# Exploring a nanobody interface by substitution

The target is the conserved virulence factor B-like winged helix domain-containing protein.

Target sequence: MTLQQKILSHFATYDNFNPDDVVEVFGVSKTHAKSTLSRLKKKGKIEMESWGIWRVVEPQLHLTVVERKKEILEEQFELLARLNEQSDDPREIEDRIKLMIRLANQF

Starting nanobody, numbered sequentially rather than by an antibody scheme: QLQLVESGGGLVQAGGSMRLSCAASRNIINYDMGWHRQAPGKQRELVAKIEDGIPNYADSVKGRFTISRDNTKNTVYLQMNSLKVEDTAVYYCAAIERGDVWPYWGQGTQVTVSS

The predicted pose of the binder on its target:
């Protein structure tokens, strides 16, 4: 997930947040947090409630659910690939390849 | 690091006028500037701001207060006319660099309006 997506997903359930929260929660530099929050403001995804206090403009829950579904499917595809790298069982490998093909058709 | 110093506060009678100044320690051309105030026991509230050269005011002060800036002196002003007792507060100068999310605050100047 990008830092933009992490900020929106994490703070969507909070009433508000300050920019120091972004630095502390995600372990990013102030410069990185500043540029990311400025882009989110320009996109209308966050707004300043008062100087230094921000909130997520709309819950990302629905849009995040769609994007989150895609991310989960991609993670499962990668997991299956890693499990096949560690397996010596031809049947397990074949079964997982069939699942991977079905997942890839959803991308 | 930007430092902001307010001046011009004091005691004034209701119906009177007062001008606040905010001196900045460096060039403010790339900053949005504003004035906030906080009365005892209340939350700090926006009074006036200049963003991209466009002034905006809280409804409670529209028509009475005027914000202005002089970039050559790195100074922002708040002209307060027709003062009311409810305007009594500590007034804070504030600045936020364009594209930044961390504001700078002055230390405040007391304005007291007596009836």
């Amino acid at each position: 997930m990008t830092l933009q997506q992490k900020i929106l997903s994490h703070f969507a359930t909070y009433d508000n947040f300050n920019p120091d929260d972004v630095v502390e929660v995600f372990g990013v530099s102030k410069t990185h947090a500043k540029s990311t929050l400025s882009r989110l403001k320009k996109k209308g995804k966050i707004e300043m409630e008062s100087w230094g206090i921000w909130r997520v403009v709309e819950p990302q829950l629905h849009l995040t659910v769609v994007e989150r579904k895609k991310e989960i499917l991609e993670e499962q595809f990668e997991l299956l690939a890693r499990l096949n790298e560690q397996s010596d069982d031809p049947r397990e490998i074949e079964d997982r390849i069939k699942l991977m093909i079905r997942l890839a058709n959803q991308f | 690091q930007l430092q902001l110093v307010e001046s011009g506060g004091g005691l004034v009678q209701a119906g009177g006028s007062m001008r606040l100044s905010c001196a900045a320690s460096r060039n403010i051309i790339n900053y949005d500037m504003g004035w906030h105030r906080q009365a005892p026991g209340k939350q700090r509230e926006l009074v006036a701001k200049i963003e991209d050269g466009i002034p905006n005011y809280a409804d409670s002060v529209k028509g009475r207060f005027t914000i202005s800036r002089d970039n050559t002196k790195n100074t922002v002003y708040l002209q307060m006319n027709s003062l009311k007792v409810e305007d009594t507060a500590v007034y804070y100068c504030a600045a936020i660099e364009r594209g930044d999310v961390w504001p700078y605050w002055g230390q405040g100047t007391q304005v007291t309006v007596s009836s």

Every structure and change in binding described here is a computed prediction, not a measurement.

## Round 1

Is this binder improved by Asp100Trp in CDR3?

Result: It appears not; predicted binding worsens sharply. Asp100 lies against the target's Lys34 and forms a salt bridge with it, whereas the variant has no reliable modelled pose. The lost charge, the added bulk or both may be responsible.

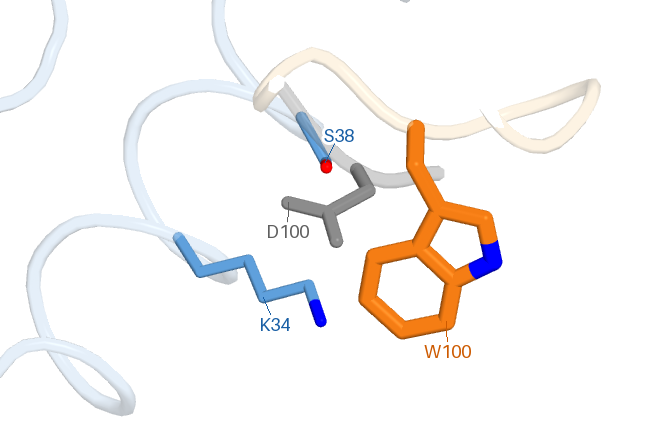
Asp100Trp beside target Lys34 and Ser38, with the old side chain gray, the new one orange and target residues blue. Each close-up shows one of several predicted models, with close polar atoms joined by dashes; the text counts only contacts that most of the models share.

## Round 2

In which direction does Trp102Arg in CDR3 shift affinity?

Result: Downward; predicted affinity drops steeply. Trp102 contacts target Pro19, Asp20, Val23, Lys30 and Lys34, and hydrogen-bonds to Asp20. The arginine variant cannot be placed with confidence, plausibly because its positive charge is unwelcome near those lysines.

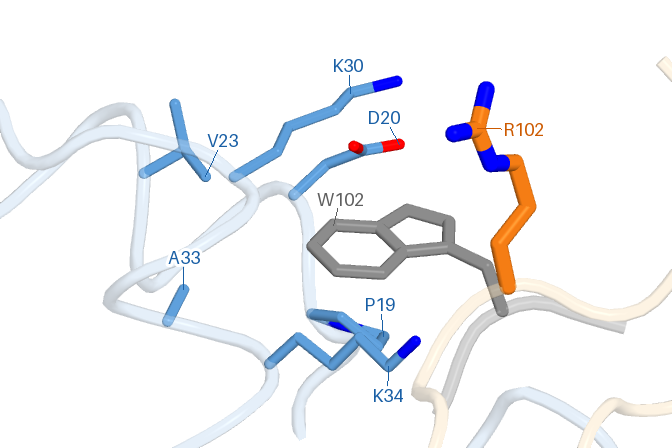
Trp102Arg, overlaid on the baseline's pose, with target Pro19, Asp20, Lys30 and Lys34.

## Round 3

Might Ile96Leu in CDR3 be expected to make binding poorer?

Result: No; the variant is predicted to bind better. Isoleucine touches target Trp51, while leucine also reaches Met48 on a target strand. Binder Trp102 additionally meets target Ala33. Moving the side-chain branch outward seems to suit the hydrophobic patch around Trp51. Ile96Leu joins the baseline.

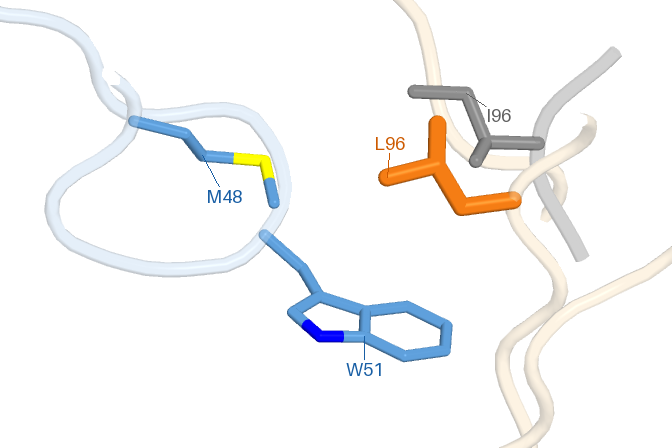
Ile96Leu with target Met48 and Trp51.

## Round 4

Is the version with Gly99Asp in CDR3 a better binder than the baseline?

Result: No, they are predicted to be on par. Aspartate keeps the backbone hydrogen bond to target Ser38 and adds packing and a salt bridge with target Lys42. The cost of taking those charges out of water may cancel the gain. Gly99 stays.

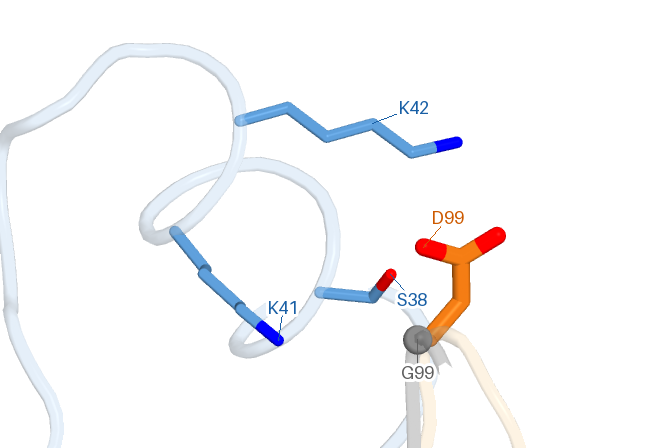
Gly99Asp with target Ser38, Lys41 and Lys42.

## Round 5

Could Trp102Glu weaken the interaction with the target?

Result: Unlikely; it is predicted to strengthen it. Glutamate gives up most of tryptophan's packing and its hydrogen bond, but still touches target Pro19 and forms a salt bridge with Lys30. That pairing may outweigh the like charge of nearby target Asp20.

Other contacts shift too: binder Val101 trades target Pro19 for Lys34 and Ser38, binder Lys49 meets target Trp51, and binder Pro103 leaves target Gly52. Trp102Glu is carried forward.

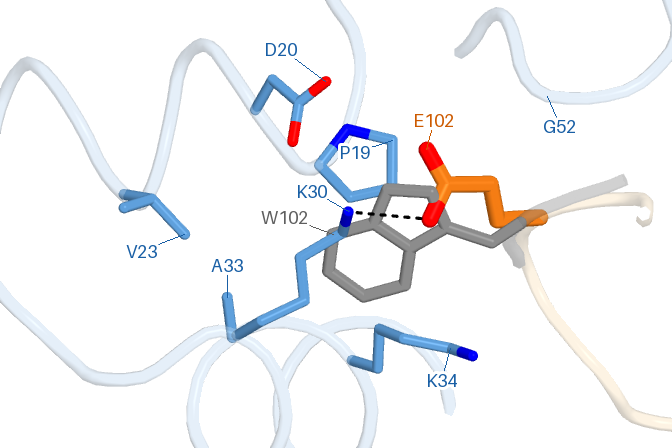
Trp102Glu with target Pro19, Asp20, Val23, Lys30 and Lys34.

## Round 6

If the Glu102Thr variant were made, would it lose grip on the target?

Result: Yes, its grip is expected to loosen greatly. No dependable pose emerges. Threonine is short and neutral, so it probably cannot replace glutamate's salt bridge to target Lys30.

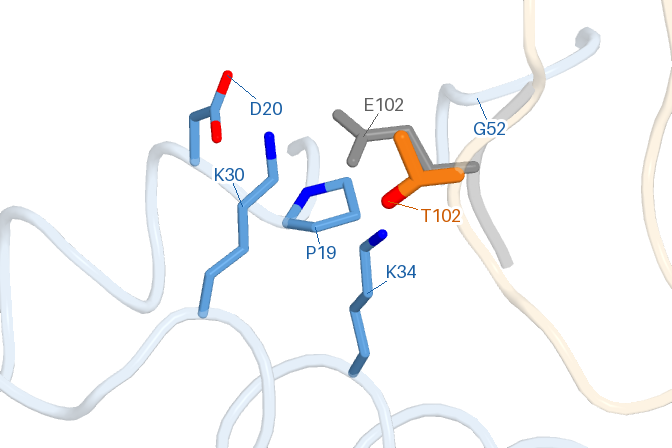
Glu102Thr with target Pro19, Asp20, Lys30 and Lys34.

## Round 7

Is the binder improved by Met33Glu in CDR1?

Result: It appears not; predicted binding hardly changes. Both side chains only graze target Trp51, which may explain the tolerance. Binder Pro103 regains target Gly52, while binder Lys49 loses Trp51. Met33 stays.

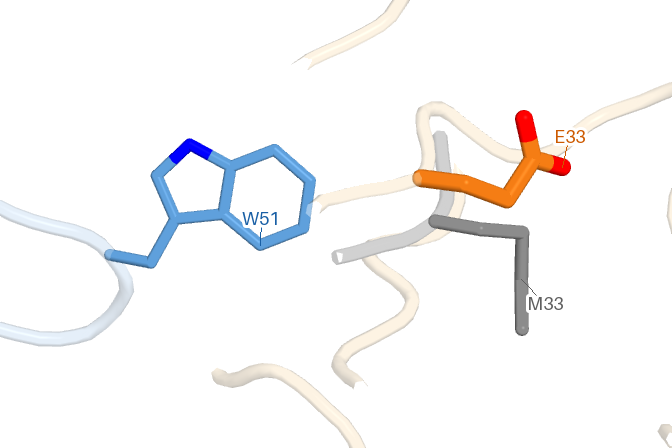
Met33Glu with target Trp51.

## Round 8

Which way does Gly99Ala move affinity for the target?

Result: Neither way; predicted affinity is about the same. In this baseline Gly99 only brushes target Ser38. Alanine makes a backbone hydrogen bond to it, and binder Arg98 gains one to target Lys41, but these bonds bring no evident benefit.

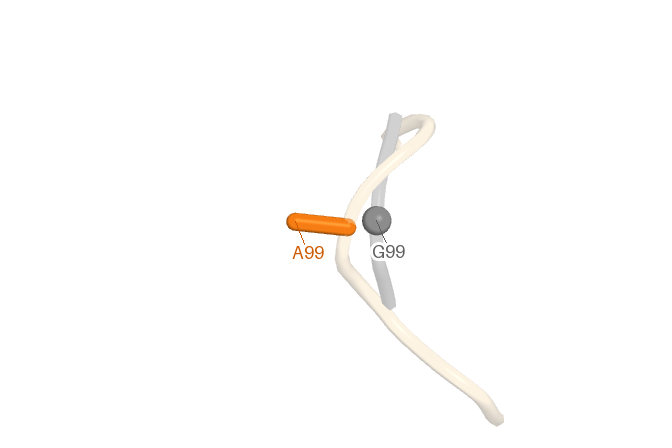
Gly99Ala, with no target residue near enough to draw.

## Round 9

Might Arg98Lys in CDR3 make the nanobody bind more poorly?

Result: No; binding is expected to be similar. Neither residue holds a lasting contact with the target, and the positive charge is preserved. Arg98 stays.

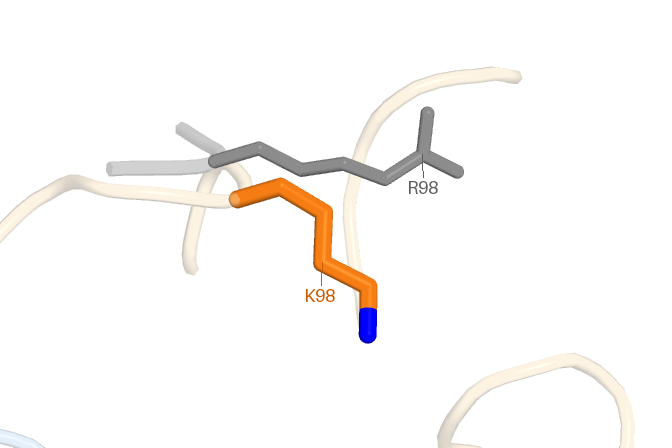
Arg98Lys, with no target residue within drawing range.

## Round 10

Does the Glu102Val version bind better than the baseline?

Result: No, it is predicted to be a much poorer binder. The variant finds no convincing pose. Valine might in principle suit target Pro19, but it cannot pair with Lys30 as glutamate does, suggesting that a small hydrophobic group is no substitute for the charge.

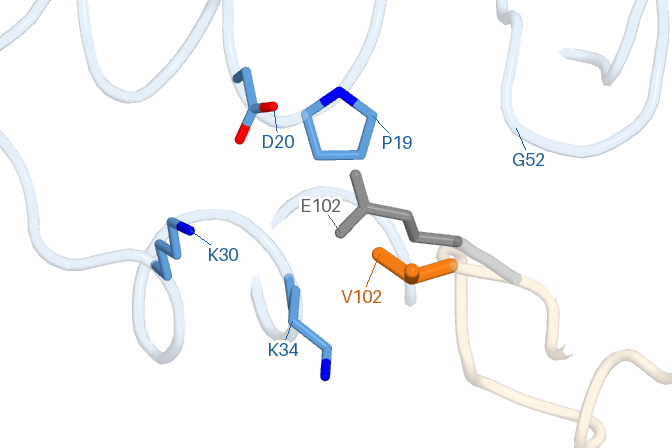
Glu102Val with target Pro19, Asp20, Lys30 and Lys34.

## Round 11

Could Gly99Tyr weaken the interaction?

Result: Unlikely; modelled binding stays similar. Tyrosine turns glycine's faint contact with target Ser38 into a backbone hydrogen bond, and binder Pro103 picks up target Gly52. The ring finds no partner, so it probably points away from the interface.

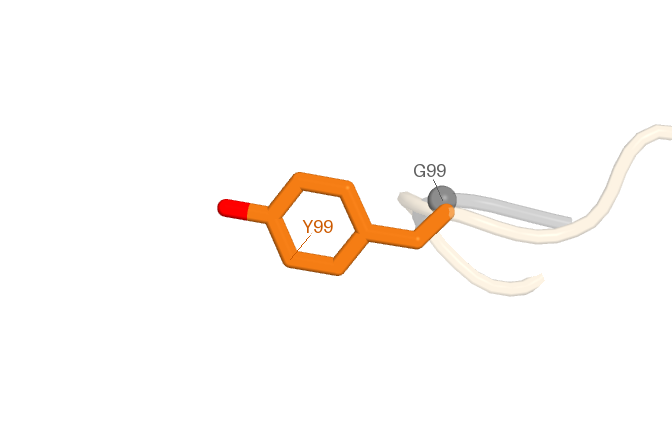
Gly99Tyr, with no target residue close enough to show.

## Round 12

Would a variant with Pro103Leu in CDR3 lose its hold on the target?

Result: Yes, its predicted hold is far looser. Pro103 rests against target Trp51, and with leucine no trustworthy pose remains. Proline restricts the backbone, so it may shape CDR3 as well as supply a packing surface.

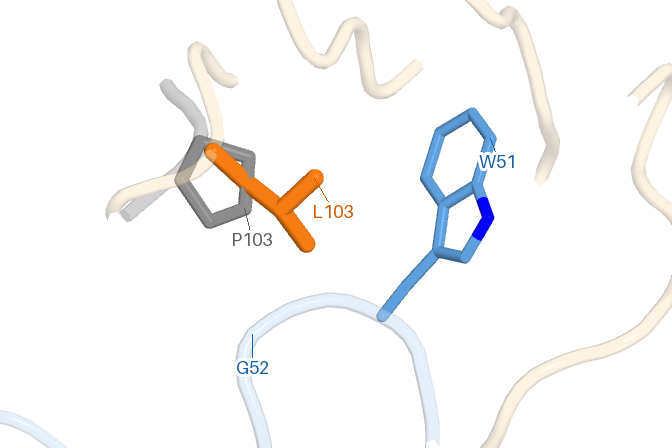
Pro103Leu with target Trp51 and Gly52.

## Round 13

Does Val101Glu in CDR3 improve the binder?

Result: It appears not; computed binding is far worse. Val101 nestles among target Lys34, Leu37, Ser38 and Trp54, with a backbone hydrogen bond to Trp54. The variant cannot be reliably positioned, probably because burying a charge beside Leu37 and Trp54 is costly.

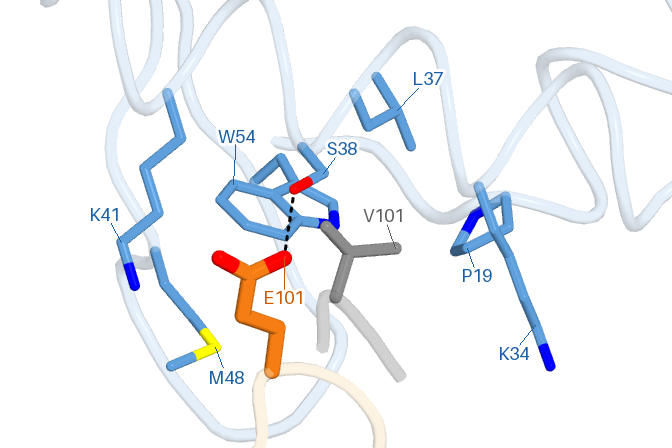
Val101Glu with target Lys34, Leu37, Ser38 and Trp54.

## Round 14

In which direction does Glu102Tyr shift affinity?

Result: Downward; predicted affinity falls a long way. Tyrosine contacts target Pro19, Lys30 and Lys34 and hydrogen-bonds to Asp20, but the Lys30 salt bridge is gone. Binder Asp100 and Pro103 gain packing against target Lys34 and Gly52, respectively, while binder Lys49 and Val101 lose it against target Trp51 and Ser38. As with tryptophan, aromatic packing here seems to be worth less than the charge pair.

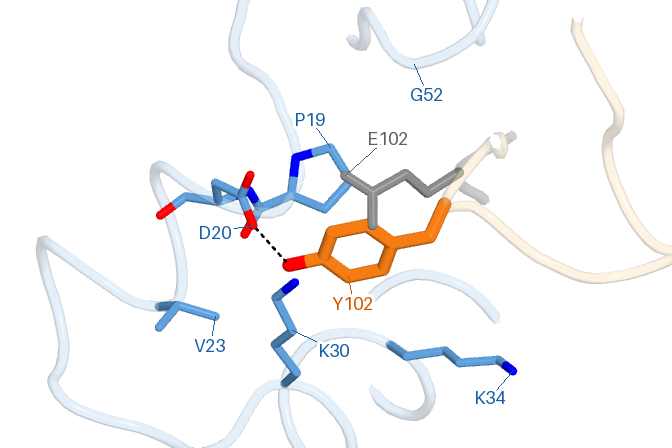
Glu102Tyr with target Pro19, Asp20, Lys30 and Lys34.

## Round 15

Might the Pro103Asn variant bind the target more poorly?

Result: Yes, much poorer binding is expected. Proline's contact with target Trp51 gives way to an uncertain pose. A polar and a hydrophobic replacement fare alike, which suggests that the ring itself matters.

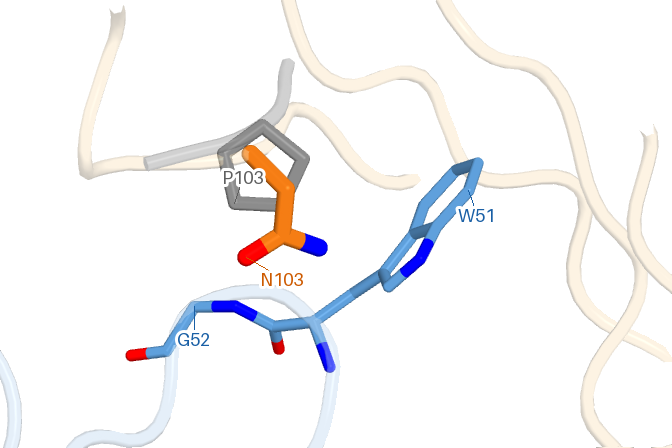
Pro103Asn with target Trp51 and Gly52.

## Round 16

Is the version with Asp32Met in CDR1 a better binder than the baseline?

Result: Yes, it is predicted to be the better binder. Both residues touch target Trp51, but a flexible, nonpolar methionine probably suits the indole ring better than a carboxylate does. The binder's framework Leu46 now also meets Trp51, and its Pro103 regains target Gly52. Asp32Met joins the baseline.

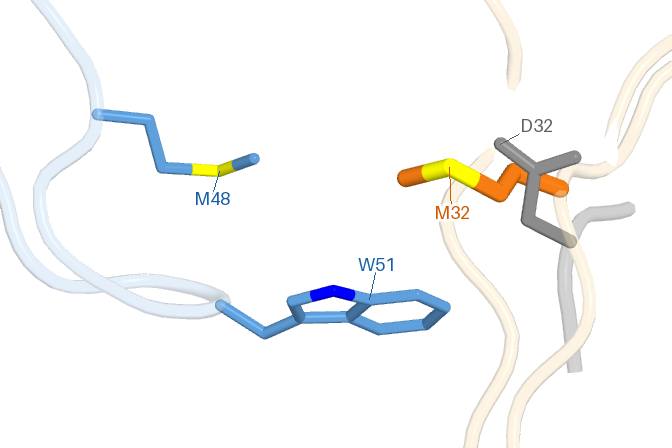
Asp32Met with target Met48 and Trp51.

## Round 17

Could Met32Asn weaken the interaction with the target?

Result: Yes, a weaker interaction is predicted. Asparagine still touches target Trp51, but binder Leu46 loses that contact, and binder Gly99 loses the backbone hydrogen bond it makes to target Ser38 in this baseline. Neutral asparagine and charged aspartate both trail methionine, so its length and nonpolar character are the likely advantages. Met32 stays.

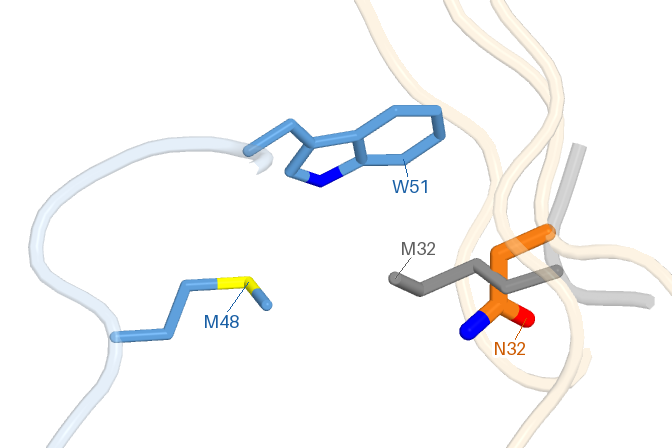
Met32Asn with target Met48 and Trp51.

## Round 18

If Arg98Lys were made on the baseline carrying Met32, would the binder lose grip?

Result: No, its predicted grip stays about the same. Once again, neither arginine nor lysine engages the target consistently, and Arg98 is retained.

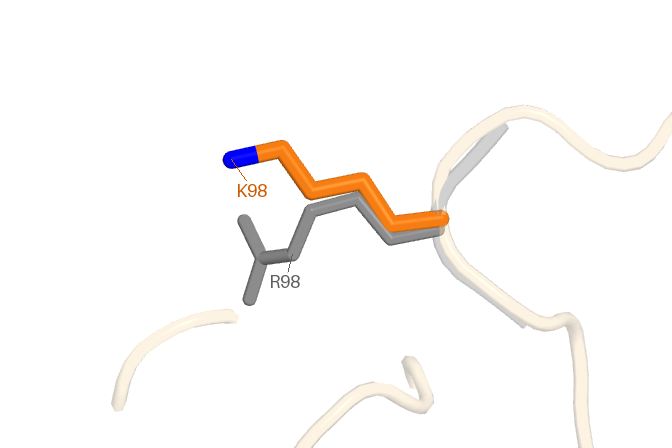
Arg98Lys, with no target residue near enough to appear.

## Round 19

Is the binder improved by Gly99Asn?

Result: It appears not; predicted binding is essentially unchanged. Asparagine keeps the backbone hydrogen bond to target Ser38 and touches Lys42, while binder Arg98 adds a backbone hydrogen bond to target Lys41. Extra contacts in this area again seem to count for little, and Gly99 stays.

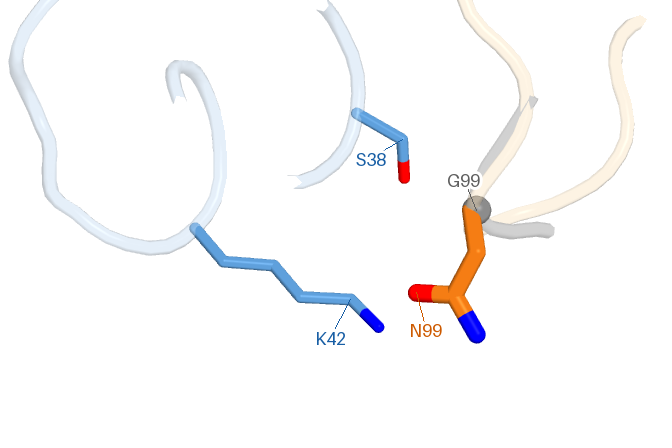
Gly99Asn with target Ser38 and Lys42.

## The final design

The best design carries Asp32Met + Ile96Leu + Trp102Glu. It is predicted to bind far better than the starting nanobody, and its interface is modelled with moderate confidence.

Final sequence: QLQLVESGGGLVQAGGSMRLSCAASRNIINYMMGWHRQAPGKQRELVAKIEDGIPNYADSVKGRFTISRDNTKNTVYLQMNSLKVEDTAVYYCAALERGDVEPYWGQGTQVTVSS

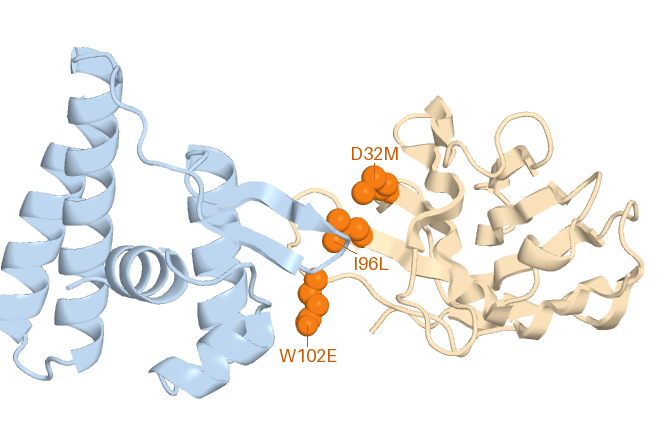
The final complex, with the target pale blue, the binder pale orange and the Asp32Met + Ile96Leu + Trp102Glu side chains as orange spheres.

## What this target wants from a binder

The predictions favor nonpolar packing around the target's loop residue Trp51: methionine rather than a short polar residue at binder position 32, leucine at 96, where it also reaches target Met48, and proline at 103. Binder His36, Leu46, Lys49, Ala94 and Trp105 also surround Trp51, though no round tests them.

Along the target's helices, they favor acidic residues on either side of a small hydrophobic one. Binder Asp100 pairs with target Lys34, binder Glu102 pairs with target Lys30, and the intervening Val101 sits against target Leu37 and the strand residue Trp54.

They argue against replacing the binder's Pro103, putting an acid at 101, exchanging Asp100 for a bulky aromatic, or using a neutral or positive residue at 102. Binder positions 33, 98 and 99 tolerate the substitutions tried without predicted gain, even where new contacts appear.